Interviewer: What chemical problem does this site pose?

Designer: The target, a bacterial carbon monoxide dehydrogenase, offers a greasy patch of proline, valine, leucine and isoleucine, edged with charged side chains. A binder has to cover the patch while accommodating those charges. All the structures and binding outcomes here are computed, not measured.

Interviewer: The target sequence is: MKLENRCLVPASMDKAWALLLDIPQVAPCIPGVQDVESDGENQFKAVMQVRVGPVRLNFSGTINILEQDREKGEAHFHVEAADRKVGGSIRADMTMQLNELSADESELVIVTDTVFMGKIGELGQPIIRRKAKSTLEDFAKNLAKQV

The starting minibinder, 94 residues long, is: SAMEEAKKQLSGYKSMFDGMSEDQKKLTELYRSFLQEYLKDFIEKNGSVTEDELFEIMDKALQKANKGKKDGFFKNVDFDKDDFDFDIDKFFNQ

Folding the sequences together gives this model.
């Protein structure tokens, strides 16, 4: 499942970049994400409670910073998470592109490619896609408030 | 298609069911029951369902199920049976 979202970050390129790489500050901007802890260089653990229709999922997993290039304004992340009780897992590759619009305004482009494994597929692709889109929109709103 | 997603919503969750809490099981069973009723009524009147109409019906069913759970409306309902094994193809082909 591939999704793209664009949002404005009311901050300079340098401030926006520093925020994006501060995973303990940024990850909780995703609804339901908690308990973000460093687990080594460029690796973090977190939990996420998600409601999809009548189903409540409790994911636990890792966030890895695979690449970061400040000159290009580009960062790549890999996420792996699972819900042990209802059974299912996700793998996501994320590319974040940060573009300068002005001295005080940046644009963030997020491209995700997510694979849903196990029992999660029974929820249905349209409902998962609707939830993923709304989650990404809420992330963008919450991120803009951090600056 | 919207019809294929409707079938998944009516038949889904079976493999996840045993991993759910009792409250989650009750919510899921109430949701499925209301969804089946609302989809049947809608398709009988309109002949088909679009994806947007399916989402509206699903939201209505979920809202009803949450209210029923809150109000303790669980009387005489056993959702541990294979209600999700209901023959959906037969239902939609009538």
């Amino acid at each position: 499942m591939k999704l793209e979202n664009r949002c404005l970050v009311p901050a300079s390129m340098d401030k926006a970049w520093a925020l994006l790489l501060d995973i303990p500050q940024v990850a909780p901007c995703i609804p339901g994400v908690q308990d973000v802890e460093s687990d080594g260089e460029n690796q973090f653990k977190a939990v996420m409670q998600v409601r999809v229709g009548p189903v409540r999922l409790n994911f636990s997993g890792t966030i890895n910073i695979l690449e970061q290039d400040r000159e290009k304004g580009e960062a790549h992340f890999h996420v792996e998470a699972a819900d042990r009780k209802v059974g299912g897992s996700i793998r996501a590759d994320m590319t974040m592109q940060l573009n300068e619009l002005s001295a005080d305004e940046s644009e963030l482009v997020i491209v995700t490619d997510t694979v849903f494994m196990g029992k999660i597929g029974e929820l249905g692709q349209p409902i998962i896609r609707r939830k993923a889109k709304s989650t990404l929109e809420d992330f963008a709103k919450n991120l803009a408030k951090q600056v | 298609s919207a019809m294929e997603e409707a079938k998944k919503q009516l038949s889904g969750y079976k493999s996840m069911f045993d991993g759910m809490s009792e409250d989650q099981k009750k919510l899921t069973e109430l949701y499925r029951s209301f969804l089946q009723e609302y989809l049947k009524d809608f398709i009988e009147k309109n002949g088909s369902v679009t994806e947007d109409e399916l989402f509206e019906i699903m939201d209505k069913a979920l809202q009803k199920a949450n209210k029923g759970k809150k109000d303790g409306f669980f009387k005489n309902v056993d959702f541990d049976k294979d209600d999700f094994d209901f023959d959906i193809d037969k239902f939609f082909n009538q």

How do they meet?

Designer: The binder's first helix lies against target K119, L123 and P126. Its second covers the target loop at P54, and its third reaches from that loop to target I127 and R130. This design is the current lead until a variant beats it.

Interviewer: Assume Q24L/E51M is introduced. Is binding predicted to drop?

Designer: Yes, sharply, and no reliable complex emerges. In the lead, binder Q24 on helix 2 grazes target P54, V55 and R56, while E51 on helix 3 rests on target P126. Both swaps replace polar groups with greasy ones, but neither can be blamed individually.

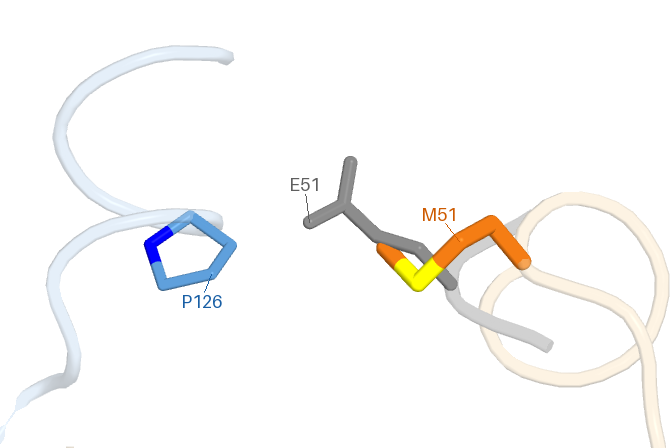
Binder E51M, overlaid on the earlier pose, near target P126, with the old side chain gray, the new one orange and the target blue. Each close-up shows one of several predicted models, with close polar atoms joined by dashes; the description keeps to bonds found in a majority of the models.

Interviewer: How does K14R/E51Q fare against the current lead?

Designer: Far worse in the prediction, again without a dependable pose. Binder K14 on helix 1 has no lasting target contact, and glutamine at 51 keeps roughly the shape that meets target P126 while dropping its charge. The contacts don't explain so large a loss.

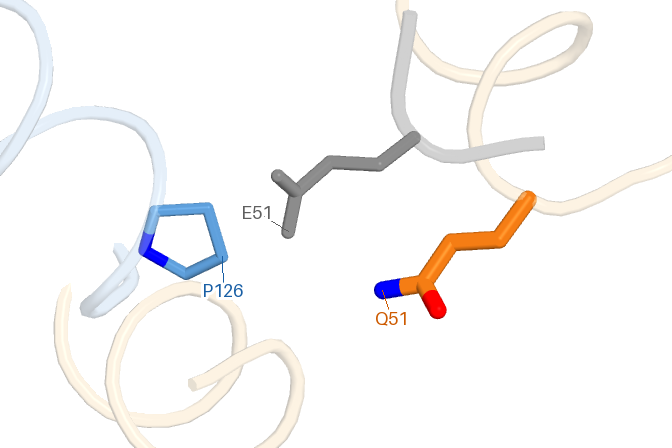
Binder E51Q, overlaid on the earlier pose, near target P126.

Interviewer: Is binding diminished in Q63D/N66D?

Designer: No, predicted binding is enhanced, and this becomes the lead. Both helix 3 positions start without steady contacts. D63 stays that way, but D66 forms a salt bridge with target R51, plausibly the source of the gain. Elsewhere, binder K8 settles against target G124, Q9 loses its hydrogen bond to the target L123 backbone, and binder K69 comes near the like-charged target R56.

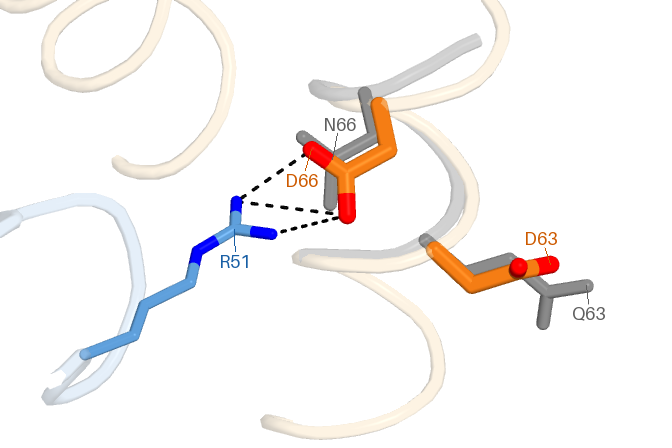
Binder N66D and Q63D with target R51.

Interviewer: Does Q9A weaken or strengthen binding?

Designer: It strengthens predicted binding and is carried forward. Alanine keeps this helix 1 position against target I127, and binder Y13 gains contact with target V52. With the glutamine's hydrogen bond already gone, a small nonpolar side chain probably suits this greasy spot better.

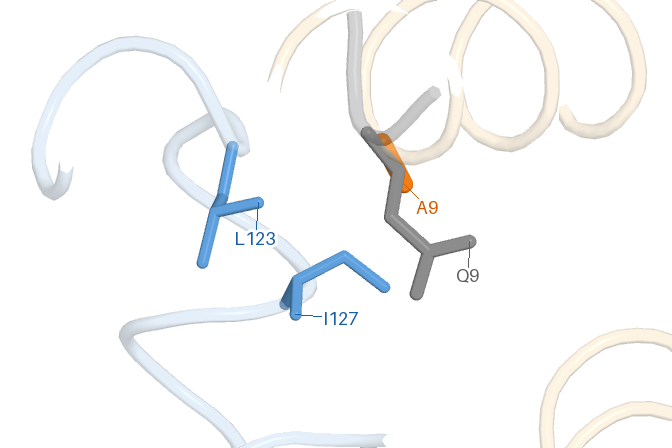
Binder Q9A with target L123 and I127.

Interviewer: Characterise the outcome of E5T/I43V/F86K.

Designer: Improved binding in the model, giving a new lead. On helix 1, T5 touches target P126 as the glutamate does, but without a charge. Positions 43 and 86, on helices 2 and 4, stay off the target. Binder E51 regains contact with P126, while F55 leaves target I127. No single swap can claim the credit.

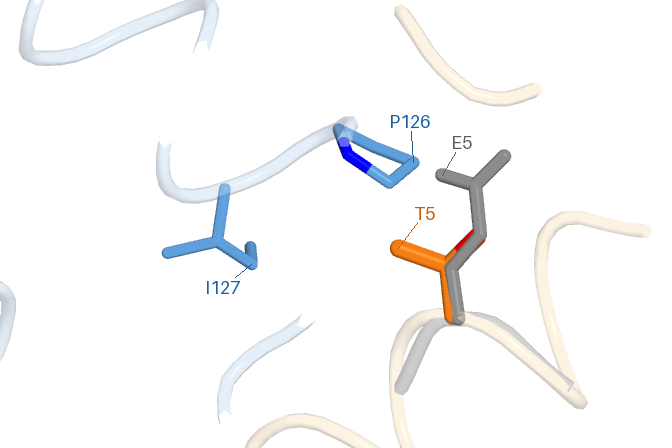
Binder E5T with target P126 and I127.

Interviewer: Suppose M3L/E29K/F55V goes in. Is binding predicted to drop?

Designer: Yes, it is. Binder positions 3 and 29 make no steady contact either way. On helix 3, F55 spans target P126 and R130, whereas valine reaches only R130, and binder E51 also slips off P126. Leaving that proline less covered is a likely cost.

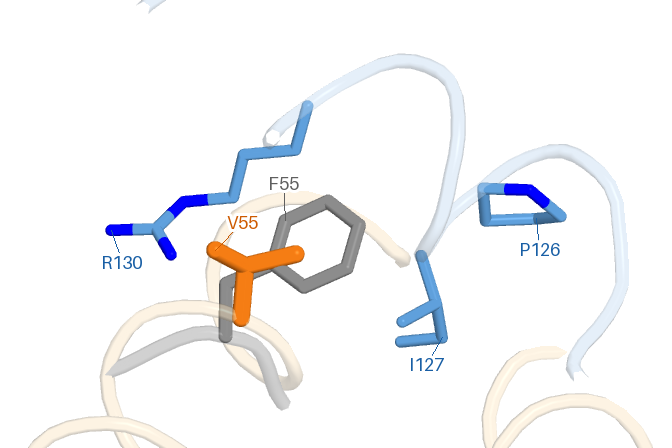
Binder F55V with target P126, I127 and R130.

Interviewer: How does Y13F/G19L/F55Y compare with the lead?

Designer: It is predicted to fare worse. Binder F13 keeps the tyrosine's contacts with target V52, P54, V55 and L123, and L19 presses on target K85 and V86, which glycine only brushes. But binder Y55 and E51 lose target P126, and binder M20 loses target V55. Those losses may outweigh the added packing.

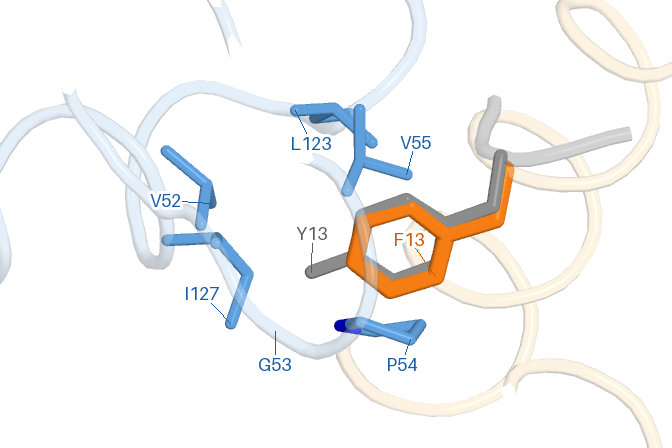
Binder Y13F with target V52, P54, V55 and L123.

Interviewer: Is binding diminished in S15E/Y31L?

Designer: Yes, in the prediction. Binder S15 hydrogen-bonds to target E122. Glutamate keeps the backbone bond to target K119 but merely lies against E122, acid beside acid, which is probably unfavorable. On helix 2, L31 still touches target P54, though binder L62 no longer does. New contacts from binder K8 to E122 and F55 to target I127 don't compensate.

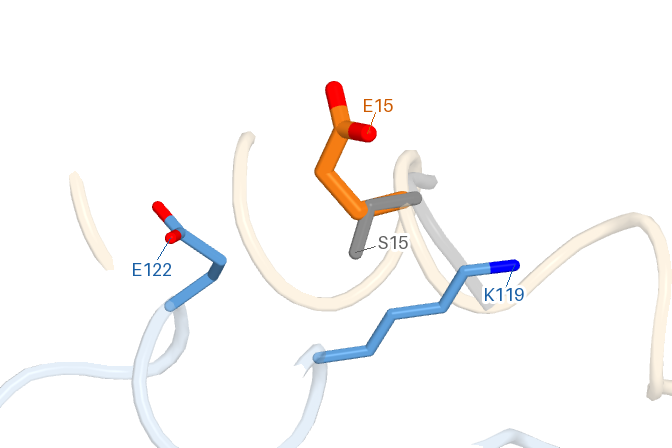
Binder S15E with target K119 and E122.

Interviewer: Does Y31F/F55A/D66P weaken or strengthen binding?

Designer: It greatly weakens predicted binding, leaving no trustworthy pose. The swaps remove a hydroxyl from the ring on target P54, the ring on target P126 and R130, and the acid paired with target R51. Proline may also distort helix 3. Any of these could contribute.

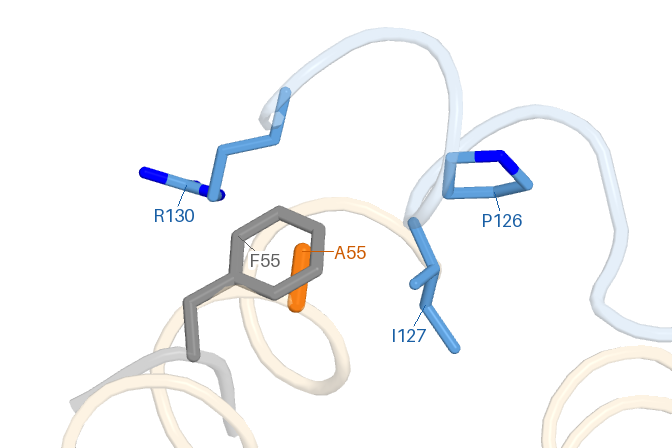
Binder F55A with target P126, I127 and R130.

Interviewer: What is the outcome of G12L/L62T?

Designer: Severely impaired binding in the model. On helix 1, leucine packs against target E122 and L123, which G12 hardly meets, yet binder K8, A9 and Y13 each lose contact, suggesting the bulk displaces the helix. On helix 3, L62 covers target R51, G53 and P54, while threonine only skims R51 and G53.

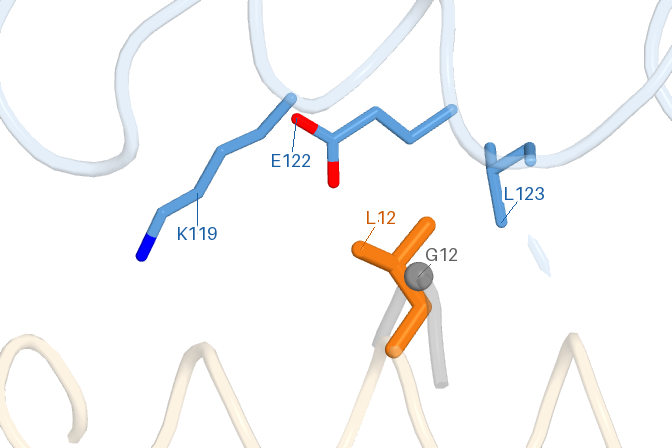
Binder G12L with target K119, E122 and L123.

Interviewer: With G19Y/E51S/L62F, is binding predicted to drop?

Designer: Yes, it falls. Binder Y19 adds packing on target K85, V86 and K119, but S51 leaves target P126 and F62 leaves target R51. The binder's D66 salt bridge, S15 backbone bond and M20 contact all disappear. The larger rings may crowd out established interactions.

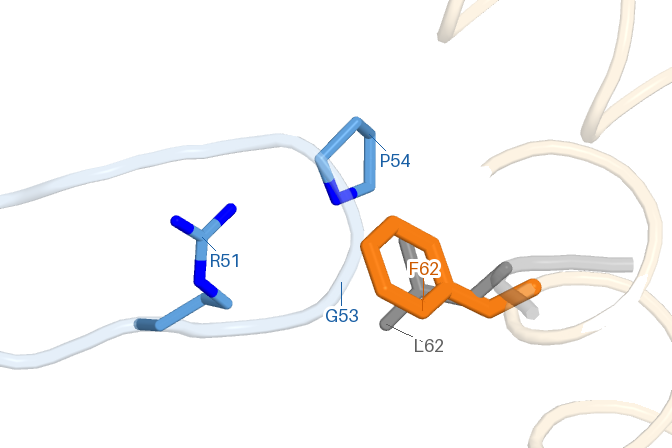
Binder L62F with target R51, G53 and P54.

Interviewer: How does E29V/F73K fare?

Designer: About equally in the prediction, so the lead stays. Binder position 29 on helix 2 and position 73 in a loop have no steady target contact before or after, which may be why such different chemistry is tolerated.

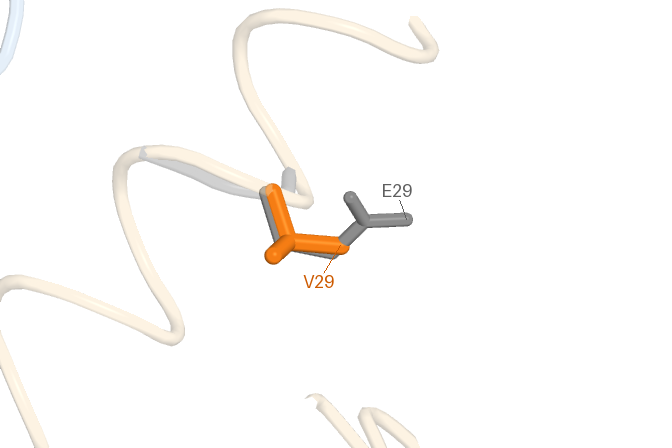
Binder E29V, with no target residue close enough to draw.

Interviewer: Is binding diminished in Y13L/E51Y/F55W?

Designer: No, predicted binding is about level, and the lead stands. Binder L13 keeps target P54 and L123 but gives up V52 and V55, M20 also loses target V55, and Y51 only grazes target P126. Binder W55, however, holds target P126 and R130 and adds I127. Its broad ring may offset the losses.

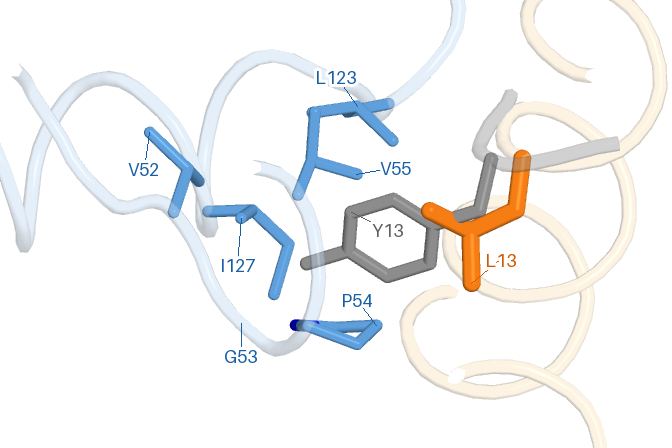
Binder Y13L with target V52, P54, V55 and L123.

Interviewer: Does G12Q/G19D weaken or strengthen binding?

Designer: It weakens predicted binding greatly. Binder Q12 packs on target E122 and L123 and hydrogen-bonds to the K119 backbone, while D19 forms a salt bridge with K119. However, binder Y13 loses target V52, S15 loses its bond to E122, and M20 loses target V55. These glycines may be what lets helix 1 sit close.

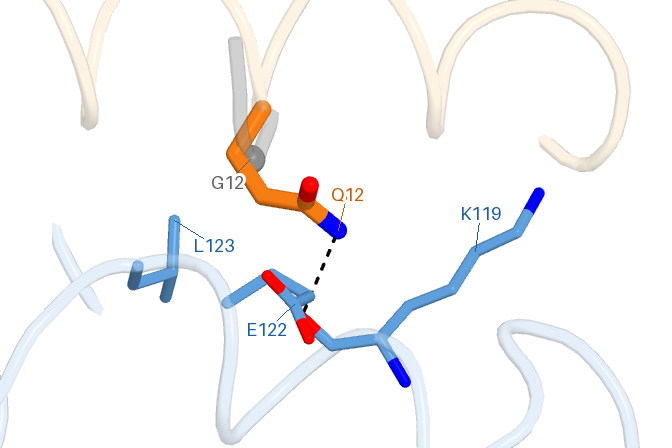
Binder G12Q with target K119, E122 and L123.

Interviewer: Characterise the outcome of T5I/E51I.

Designer: Essentially unchanged binding in the model, so neither swap is kept. Binder I5 extends from target P126 to I127, while I51 loses P126. The effects may cancel, and an acid at binder position 51 appears dispensable in this setting.

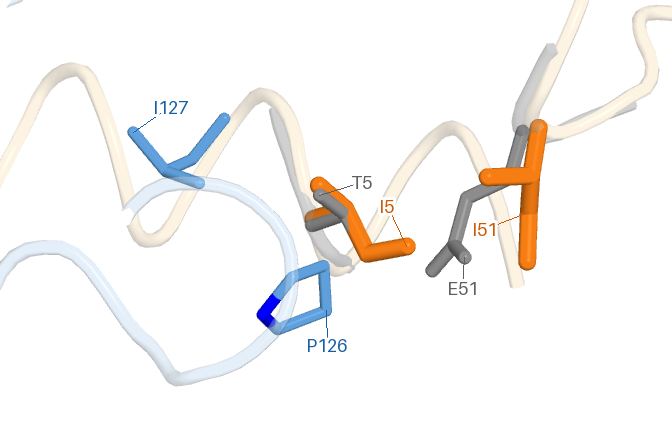
Binder T5I and E51I with target P126 and I127.

Interviewer: Assume G19W/Q24W/D59Y is introduced. Is binding predicted to drop?

Designer: Yes, steeply, with no convincing pose. In the lead, binder G19 sits near target K85 and V86, Q24 hydrogen-bonds to the target R56 backbone, and D59 pairs with target R130. Large aromatics may both crowd the interface and sacrifice those polar links.

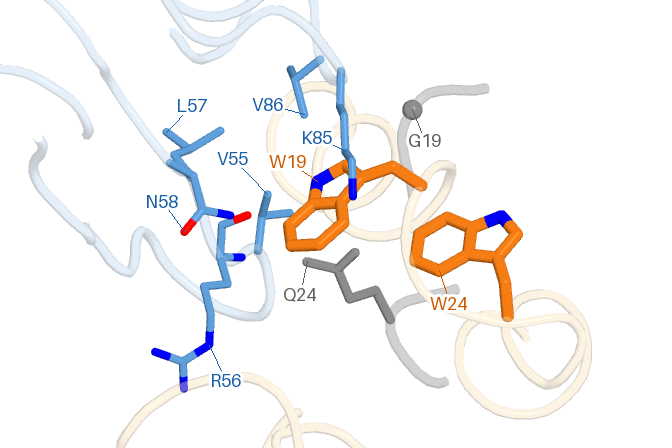
Binder Q24W and G19W, overlaid on the earlier pose, with target V55, R56, K85 and V86.

Interviewer: How does T5F/F55E compare with the lead?

Designer: It is predicted to fare worse. Binder F5 touches target P126 and I127, and E55 gains a salt bridge with target R130, but binder positions 51 and 55 both lose P126. Charge pairing seems a poor substitute for the ring's packing, though F5 could share the blame.

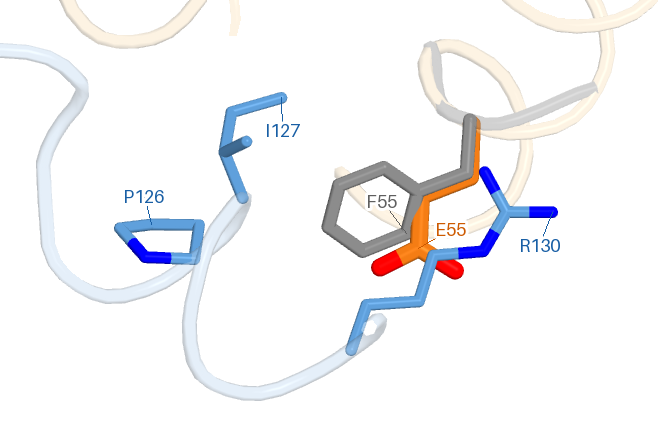
Binder F55E with target P126, I127 and R130.

Interviewer: Is binding diminished in T28H/Y31V?

Designer: Yes, the prediction is far worse and gives no credible pose. Binder T28 and Y31, on helix 2, both cradle target P54. Enlarging one and shrinking the other probably spoils that fit.

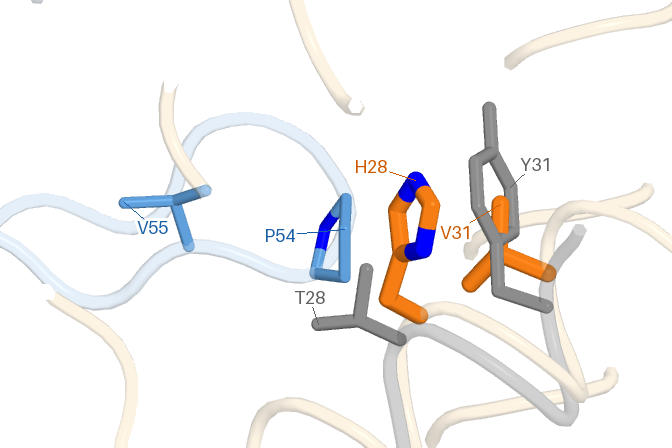
Binder T28H and Y31V with target P54 and V55.

Interviewer: Which design comes out best overall?

Designer: The one carrying E5T/Q9A/I43V/Q63D/N66D/F86K. Its modelled interface is confident, and it is predicted to bind far better than the start. Its sequence is: SAMETAKKALSGYKSMFDGMSEDQKKLTELYRSFLQEYLKDFVEKNGSVTEDELFEIMDKALDKADKGKKDGFFKNVDFDKDDFDKDIDKFFNQ

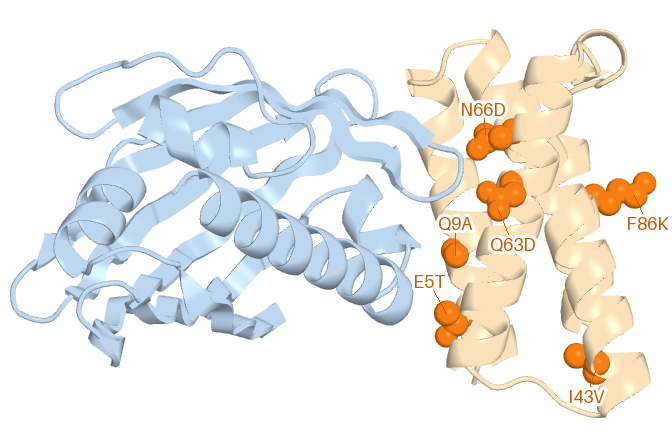
The final complex, with the target pale blue, the binder pale orange and side chains that differ from the start as orange spheres.

Interviewer: What does this target want from a binder?

Designer: The predictions favor close nonpolar packing. Binder Y13, L27, T28, Y31 and L62 surround target P54, while M16 and M20 cover target V55, with M16 also reaching L123. Target P126 and I127 suit an uncharged residue at binder position 5, a small one at 9, methionine at 58, and phenylalanine or perhaps tryptophan at 55.

Around that core, they favor binder D59 and D66 facing target R130 and R51, S15 bonding to target K119 and E122, and Q24 bonding to the R56 backbone.

They disfavor replacing binder glycines 12 and 19, placing an acid against target E122, reshaping the pocket for P54, and uncovering P126. Only Q9A is isolated, so these preferences are largely inferences from combined swaps. Across them, a new contact seldom pays when it displaces existing ones.